# Side-chain preferences of a minibinder against a bacterial aldehyde-activating protein

The binder covers a mixed surface on its target, a bacterial aldehyde-activating protein. An aromatic-rich stretch offers exposed backbone for hydrogen bonding, a cluster of arginines supplies positive charge, and polar loops border the site. The binder, a 94-residue miniprotein, meets this surface with a helix, the loop that follows it and several strands.

Target sequence: MKIDGSCHCGAITYEATVDPDTAGICHCTDCQNFSGGAFRIGVVAKEESFSLLSGSPKTYIKTAESGNQRAQVFCSDCGTHIYATSVGEGTKEFRIRTPTTNQCSQLTPKYQGWFRSAQSWVTAITAIPGREKQ

Starting binder sequence: GYKLKIYVNGELVLDLSEAAVAAIAAEADDEPLEDVLVTHRGLLLIVEVEIDEDGVVRAKVFDENNRELSSEEAEVRAELVGNTIYVYIYLYNQ

Here is the predicted structure of the unmutated complex.
Amino acid sequence: MKIDGSCHCGAITYEATVDPDTAGICHCTDCQNFSGGAFRIGVVAKEESFSLLSGSPKTYIKTAESGNQRAQVFCSDCGTHIYATSVGEGTKEFRIRTPTTNQCSQLTPKYQGWFRSAQSWVTAITAIPGREKQ
Amino acid sequence: GYKLKIYVNGELVLDLSEAAVAAIAAEADDEPLEDVLVTHRGLLLIVEVEIDEDGVVRAKVFDENNRELSSEEAEVRAELVGNTIYVYIYLYNQ
């Protein structure tokens, strides 16, 4: 599936080919912290299919307690995270933040990981009082 | 890489491609191999999957409150066949 996307301010633009069956949710506490939301959503593209069309994203290297490293790639102007990937040699896969794609509505999550770390209200979100007009 | 299939009481509830399995592991720093939510008839189960360097697969099943199910509540089996991990969960009180 071909996709294209951008950061919020438009400085970063890109295109890729993704596998929609890899669209998924991660509830881990790092994903909550990185997003400022309840979880992160991503979809996988192979590195060779990813093309940066404009801009120069910044990279943050997160090191886990295990010593494993992940590159977190984001727009330095607006803070929008674009993808995460491996550090070092070998074939890379980009886990693209689905909300930054123009095809986000076609990339419904297929699975949920790390649900044990999920905020307890996530399964009851429709019970939270809404506002009819804003 | 591995594929993952999870069955509850003989019903297929989760079927992940190699790419999806790898994506979950990468987000979780590869420990455990997988930690996935499944649903069966309104029940939420957390399935933790590990594989050792000898290719032995183990699975644990937790309720939505992170309590591991006892041997009196469920039987859990896991195996690797080719590149596919199979997890079979048998709930005794449905």

All structures and binding outcomes here are computational estimates, and none has been measured. Each candidate is made from, and compared with, the best design so far, called the reference. Mutated positions always belong to the binder.

## The helix and the strands

Candidate 1 combines Leu16 to Phe in strand 2, Ala19 to Glu in the helix and Ile46 to Asp in strand 4, and predicted affinity falls sharply. In the reference, Leu16 rests against target Tyr111, Ala19 grazes target Asp19, Thr22 and Val44, and Ile46 lies against target Phe115 and Arg116. The candidate cannot be placed reliably, so its contacts are unknown. A carboxylate beside Phe115 is one plausible cost, although no mutation is isolated.

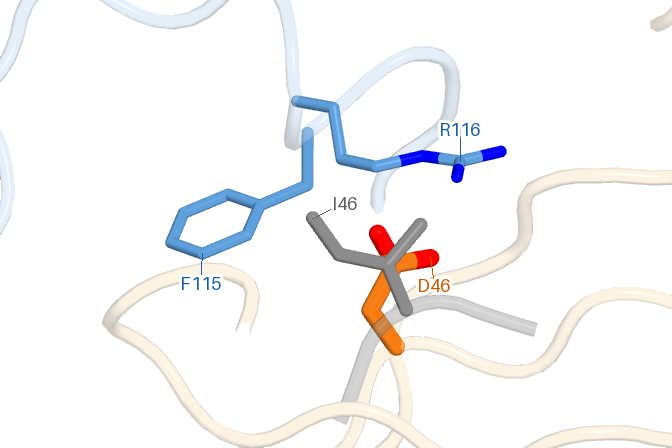
Ile46 to Asp beside target Phe115 and Arg116, with the old side chain in gray, the new one in orange and target residues in blue. Each close-up shows one of several predicted models, with close polar atoms joined by dashes; only those that persist from model to model count as bonds in the text.

Candidate 2 joins Leu16 to Phe with Glu27 to Ile in the helix and Ala28 to Leu just beyond it. Predicted affinity again falls steeply. Glu27 normally forms salt bridges with target Arg40, Arg95 and Arg97, while Ala28 touches target Trp114. Isoleucine cannot pair with those charges, which may contribute, but no dependable model of the complex emerges.

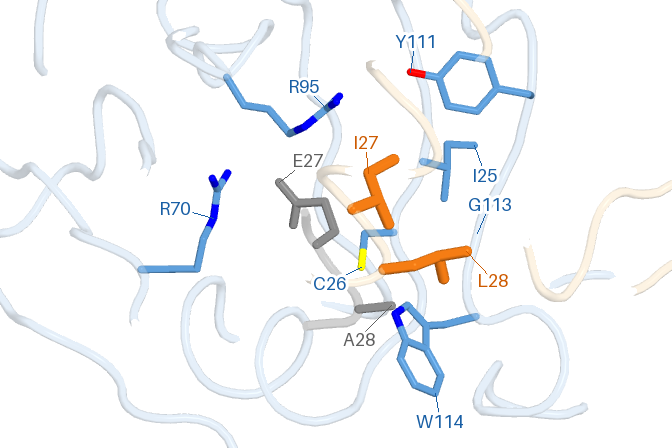
Glu27 to Ile and Ala28 to Leu, with target Cys26, Arg70, Arg95, Tyr111 and Trp114.

With Leu37 to Met in strand 3, Glu48 to Tyr in strand 4 and Asn66 to Trp in a loop, candidate 3 falls in predicted affinity. Leu37 pairs its backbone with target Gln112 and packs against Gln112 and Phe115. Glu48 forms a salt bridge with target Arg116, whose backbone hydrogen-bonds to binder Asn66. The new arrangement is uncertain, and either altered packing or the loss of these polar partners could be responsible.

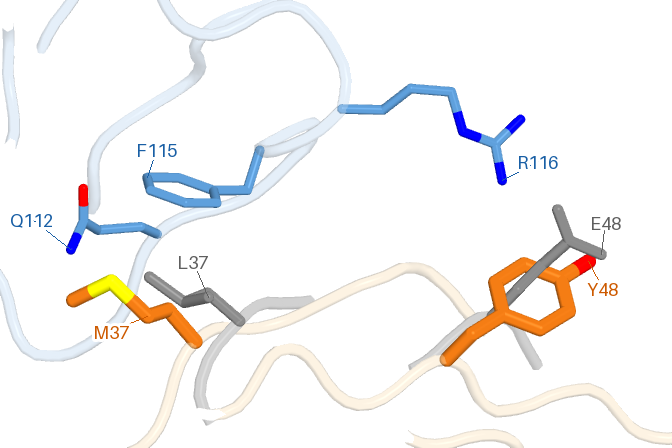
Leu37 to Met and Glu48 to Tyr near target Gln112, Phe115 and Arg116.

Candidate 4 carries Asp35 to Asn and Leu37 to Asp in strand 3, plus Phe62 to Lys in strand 5. The fall in predicted affinity is large, and the binder has no well-defined position. In the reference, Asp35 pairs its backbone with target Trp114 and its charge with target Arg116, which binder Phe62 also touches. The mutations remove an acid and add a base near that arginine while putting charge at a hydrophobic contact, all plausibly unfavorable.

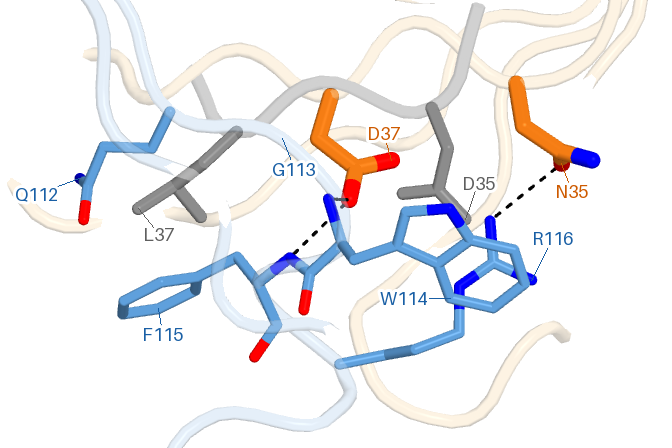
Leu37 to Asp and Asp35 to Asn along the target stretch from Gln112 to Arg116.

Candidate 5 makes Ala22 to Ser and Glu27 to Asp in the helix and Glu31 to Tyr in the following loop. Predicted affinity is about unchanged, and the reference stays. The shorter Asp27 keeps the salt bridge to target Arg95 but loses those to Arg40 and Arg97. From positions that had no steady contact, Tyr31 now leans on target Trp114 and Ser22 brushes target Glu93. Gains may be offsetting losses.

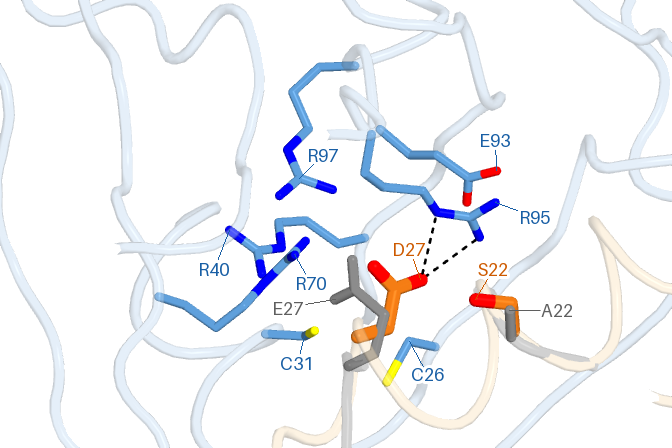
Glu27 to Asp and Ala22 to Ser, with target Arg40, Glu93, Arg95 and Arg97.

Leu37 to Phe is the only mutation in candidate 6, and predicted affinity falls. No trustworthy placement is found to replace the leucine's fit against target Gln112 and Phe115. Hydrophobicity alone seems insufficient here, perhaps because a rigid ring fits poorly beside the paired backbones.

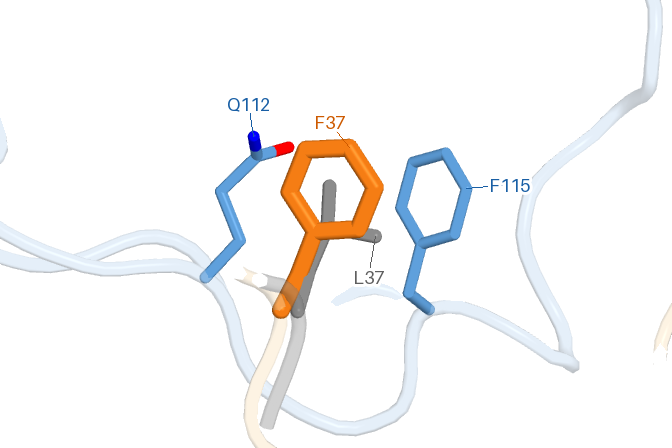
Leu37 to Phe beside target Gln112 and Phe115.

Candidate 7, Ala19 to Ser in the helix, leaves predicted affinity essentially level and is not carried forward. Glancing contacts with target Asp19, Thr22 and Val44 give way to a hydrogen bond with target Glu93. At the rim of an interface, such a bond may be worth little more than one to water.

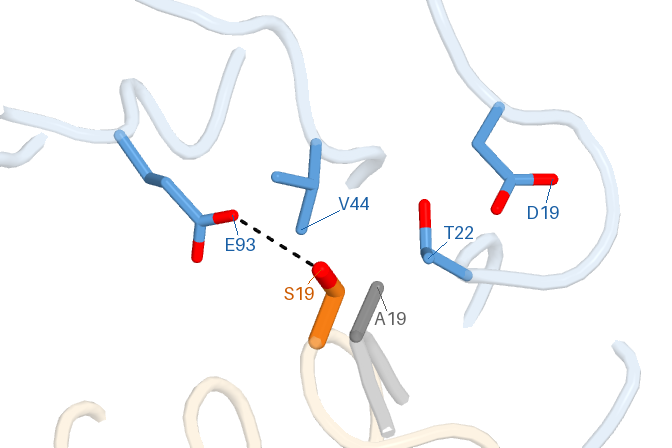
Ala19 to Ser among target Asp19, Thr22, Val44 and Glu93.

In candidate 8, Leu37 to Lys, predicted affinity falls sharply and the complex cannot be modelled with confidence. The leucine's nonpolar contact with target Gln112 and Phe115 is probably a poor setting for a charge, which appears to cost more here than the bulk of phenylalanine.

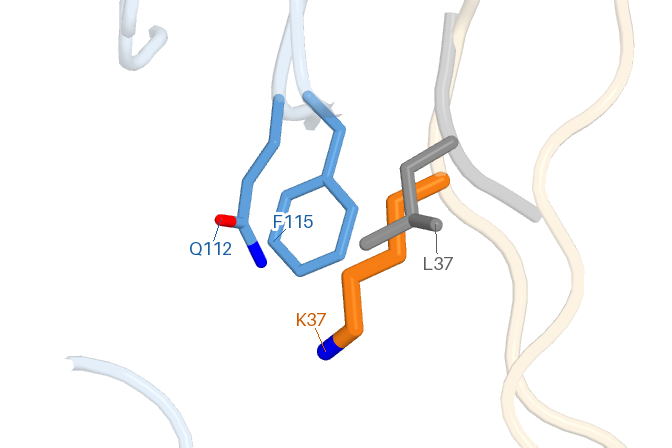
Leu37 to Lys beside target Gln112 and Phe115.

Candidate 9 changes Glu27 to Ala, and predicted affinity falls. Alanine lacks both the charge that engages the target's arginine cluster and the length that reaches target Cys26 and Cys31. Although the resulting geometry is unresolved, this single mutation supports a role for the glutamate side chain.

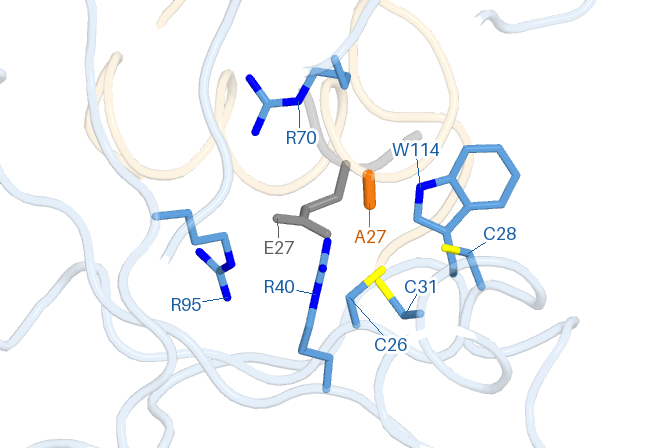
Glu27 to Ala, with target Cys26, Cys31, Arg40, Arg70 and Arg95.

Candidate 10 brings together Ala23 to Ser in the helix, Ala28 to Glu and Leu37 to Ala. Predicted affinity falls, despite added contacts. Ser23 hydrogen-bonds to target Arg95, which alanine only skimmed, and Ala37 retains the backbone pairing and packing partners of leucine. Glu28 still touches target Trp114 and gains a backbone hydrogen bond to target Lys62, but sits near target Asp30. That repulsion, or thinner packing at position 37, may outweigh the gains.

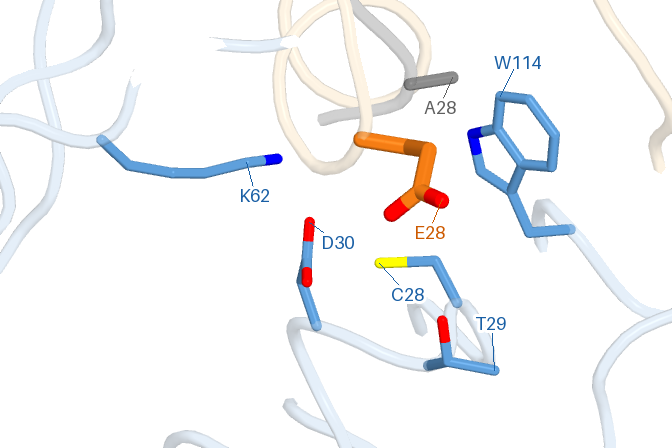
Ala28 to Glu near target Cys28, Asp30, Lys62 and Trp114.

## The loops flanking the helix

Candidate 11 combines Asp29 to Gly and Glu31 to Pro, both in the loop after the helix, with Phe62 to Leu. Predicted affinity rises, and this becomes the reference. Asp29 had a salt bridge with target Lys62 but lay close to the like charge of target Asp30. Gly29 has neither, and its backbone bonds to target Ser66 as well as Asn68. Pro31 and Leu62 make only faint contact with target Trp114 and Arg116, respectively.

Nearby, binder Glu27 gains a backbone hydrogen bond to target Lys62, and binder Asp30 bonds to target Ser66. Flexible glycine and rigid proline may let a less acidic loop settle better, but the mutations' contributions cannot be separated.

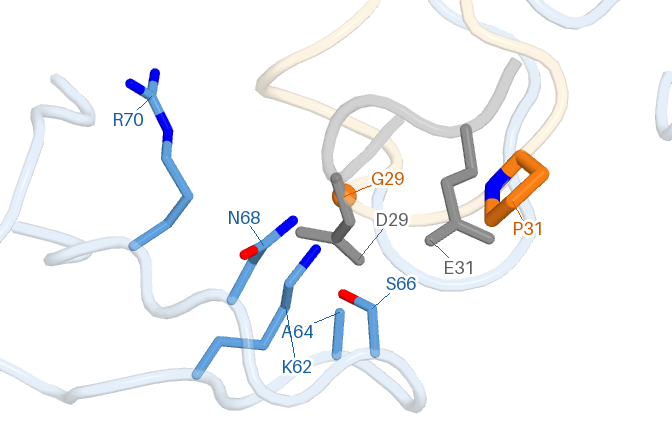
Asp29 to Gly and Glu31 to Pro, with target Lys62, Ala64, Ser66, Asn68 and Arg70.

With Ser17 to Asn, in the loop before the helix, predicted affinity rises for candidate 12, which replaces the reference. Serine scarcely reached target Thr22, whereas asparagine hydrogen-bonds to target Asp19, and binder Ala20 now settles against Thr22. The longer amide side chain probably helps secure this end of the helix.

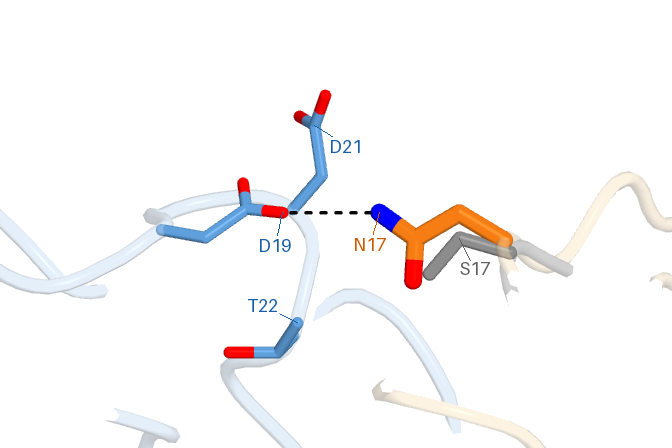
Ser17 to Asn near target Asp19, Asp21 and Thr22.

## Strand 3 and the helix face

Candidate 13 changes Asp35 to Gln, and predicted affinity falls steeply. Aspartate pairs with the backbone of target Trp114, makes further hydrogen bonds to the backbone of Trp114 and Phe115, and forms a salt bridge with Arg116. Glutamine only contacts Arg116 and bonds to its backbone. Binder Ile24 also loses its bond to target Trp114, and binder Glu27 its links to target Lys62 and Arg70. A short acid here thus seems to help align both strand and helix.

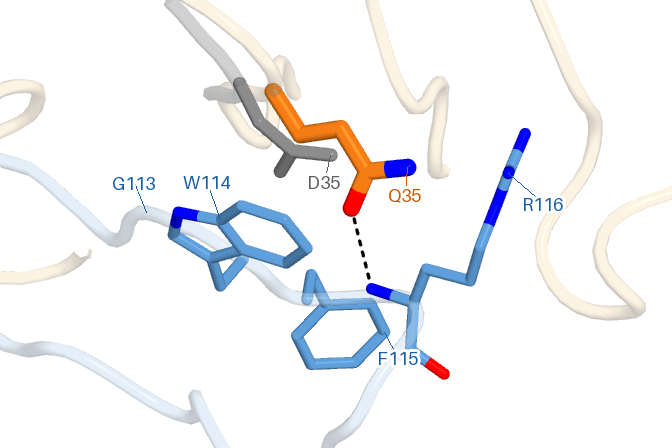
Asp35 to Gln beside target Gly113, Trp114, Phe115 and Arg116.

Candidate 14 alters the helix with Ala19 to Lys, Ala20 to Gln and Ile24 to Met. A large fall in predicted affinity follows. Lys19 trades contact with target Val44 for a salt bridge to target Asp19, while binder Asn17 loses its bond to that same residue. Gln20 meets target Asp21 in place of Thr22, and Met24 stays on target Tyr111 but lacks the backbone bond to Trp114. Binder Ala23 and Ala26 also part from target Arg95 and Arg70, suggesting that the longer side chains together displace the helix.

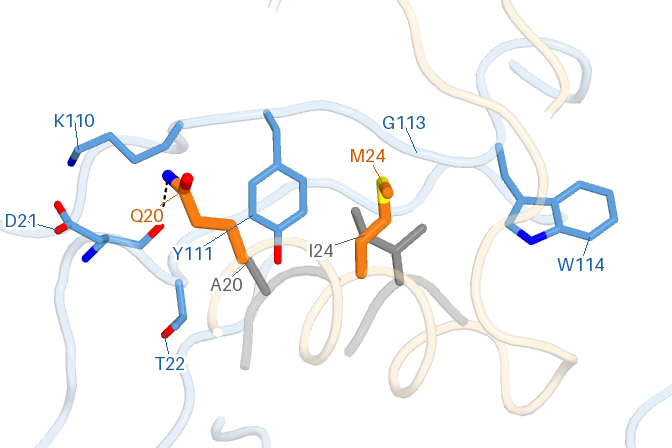
Ala20 to Gln and Ile24 to Met, with target Asp21, Thr22, Tyr111 and Trp114.

In candidate 15, Ala26 to Tyr in the helix accompanies Pro31 to Val and Asp35 to Leu, and predicted affinity falls sharply. No reliable bound arrangement is obtained. Leucine cannot reproduce the side-chain hydrogen bonds or salt bridge of Asp35, consistent with candidate 13. Tyrosine might also crowd target Arg70, against which Ala26 rests.

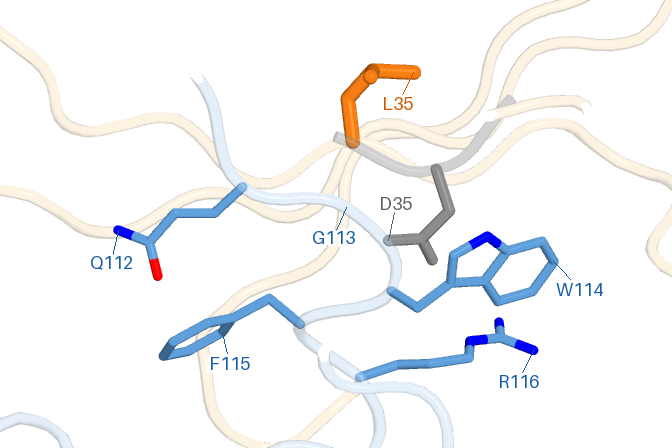
Asp35 to Leu, laid onto the reference's pose, along target Gln112 to Arg116.

Candidate 16 makes Glu34 to Val in strand 3. Predicted affinity rises, and the mutation is kept. Neither residue touches the target steadily, and binder Glu27 and Ile46 lose contact with target Cys31 and Arg116, respectively, so the contacts do not explain the gain. Valine favors strand conformations and might steady the neighboring Asp35.

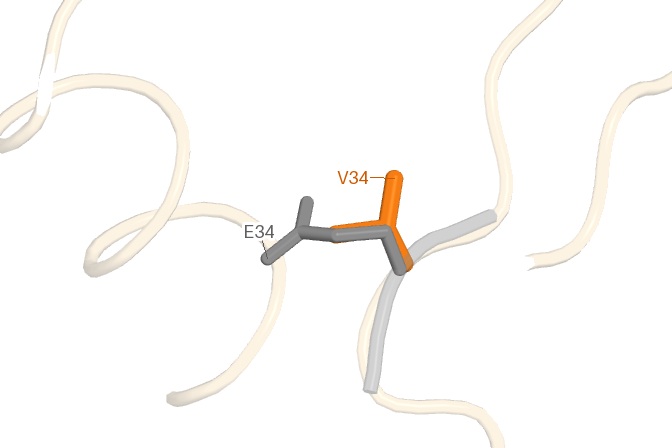
Glu34 to Val, with no target residue close enough to be drawn.

Ala23 to Trp, on the helix face, gives candidate 17 a steep fall in predicted affinity. Alanine touches target Arg95, whereas tryptophan also reaches target Gly24, Ile25, Cys26 and Tyr111. Binder Ile24 gains packing against target Trp114, but binder Ala20 leaves target Thr22. The large ring may shift the helix out of its preferred seat, even while touching more of the target.

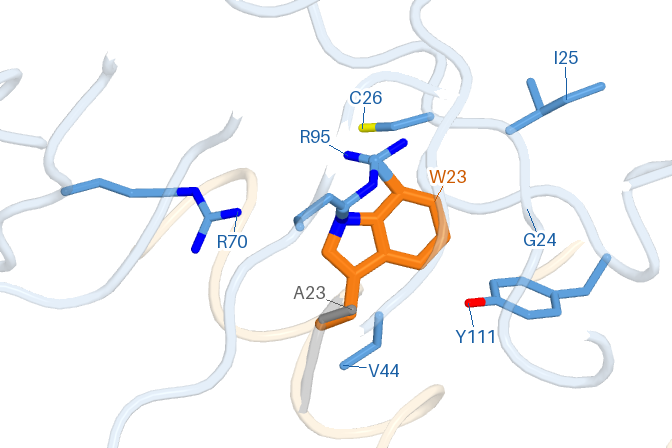
Ala23 to Trp among target Gly24, Ile25, Cys26, Arg95 and Tyr111.

## The whole interface

The best design is candidate 16, which carries Ser17 to Asn, Asp29 to Gly, Glu31 to Pro, Glu34 to Val and Phe62 to Leu. Its predicted affinity is far above that of the starting design, and its interface is modelled with confidence.

Final binder sequence: GYKLKIYVNGELVLDLNEAAVAAIAAEAGDPPLVDVLVTHRGLLLIVEVEIDEDGVVRAKVLDENNRELSSEEAEVRAELVGNTIYVYIYLYNQ

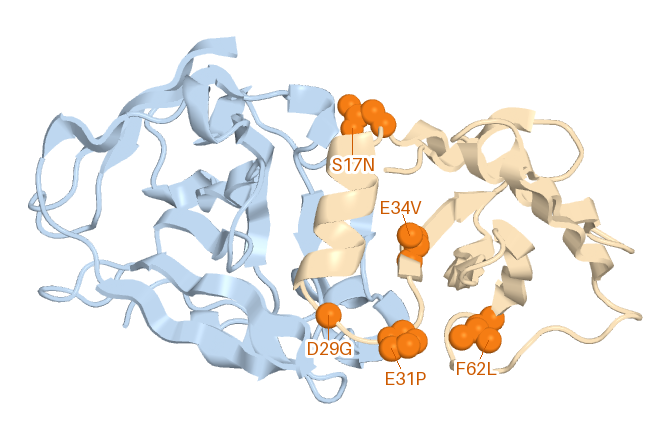
The final complex, with the target in pale blue, the binder in pale orange and side chains that differ from the start as orange spheres.

The predictions favor a binder strand paired with the backbone of target Gln112 and Trp114, with a short acid at position 35 and leucine at 37. Binder Ile46, Glu48 and Asn66 support it around target Phe115 and Arg116, although none is varied alone. On the helix, the models favor an acid at 27 facing the target's arginines and a small residue at 23, while binder Leu16, Ala20 and Ile24 cover target Tyr111. In the flanking regions they favor asparagine at 17, valine at 34, and glycine at 29 with proline at 31, a pair tested only alongside leucine at 62.

The predictions argue against a charged or aromatic residue at 37, removal of the acid at 27 or 35, and bulky additions to the close-fitting helix face. More tentatively, they disfavor acids near target Asp30. Added contacts do not reliably raise predicted affinity when they disturb those already in place.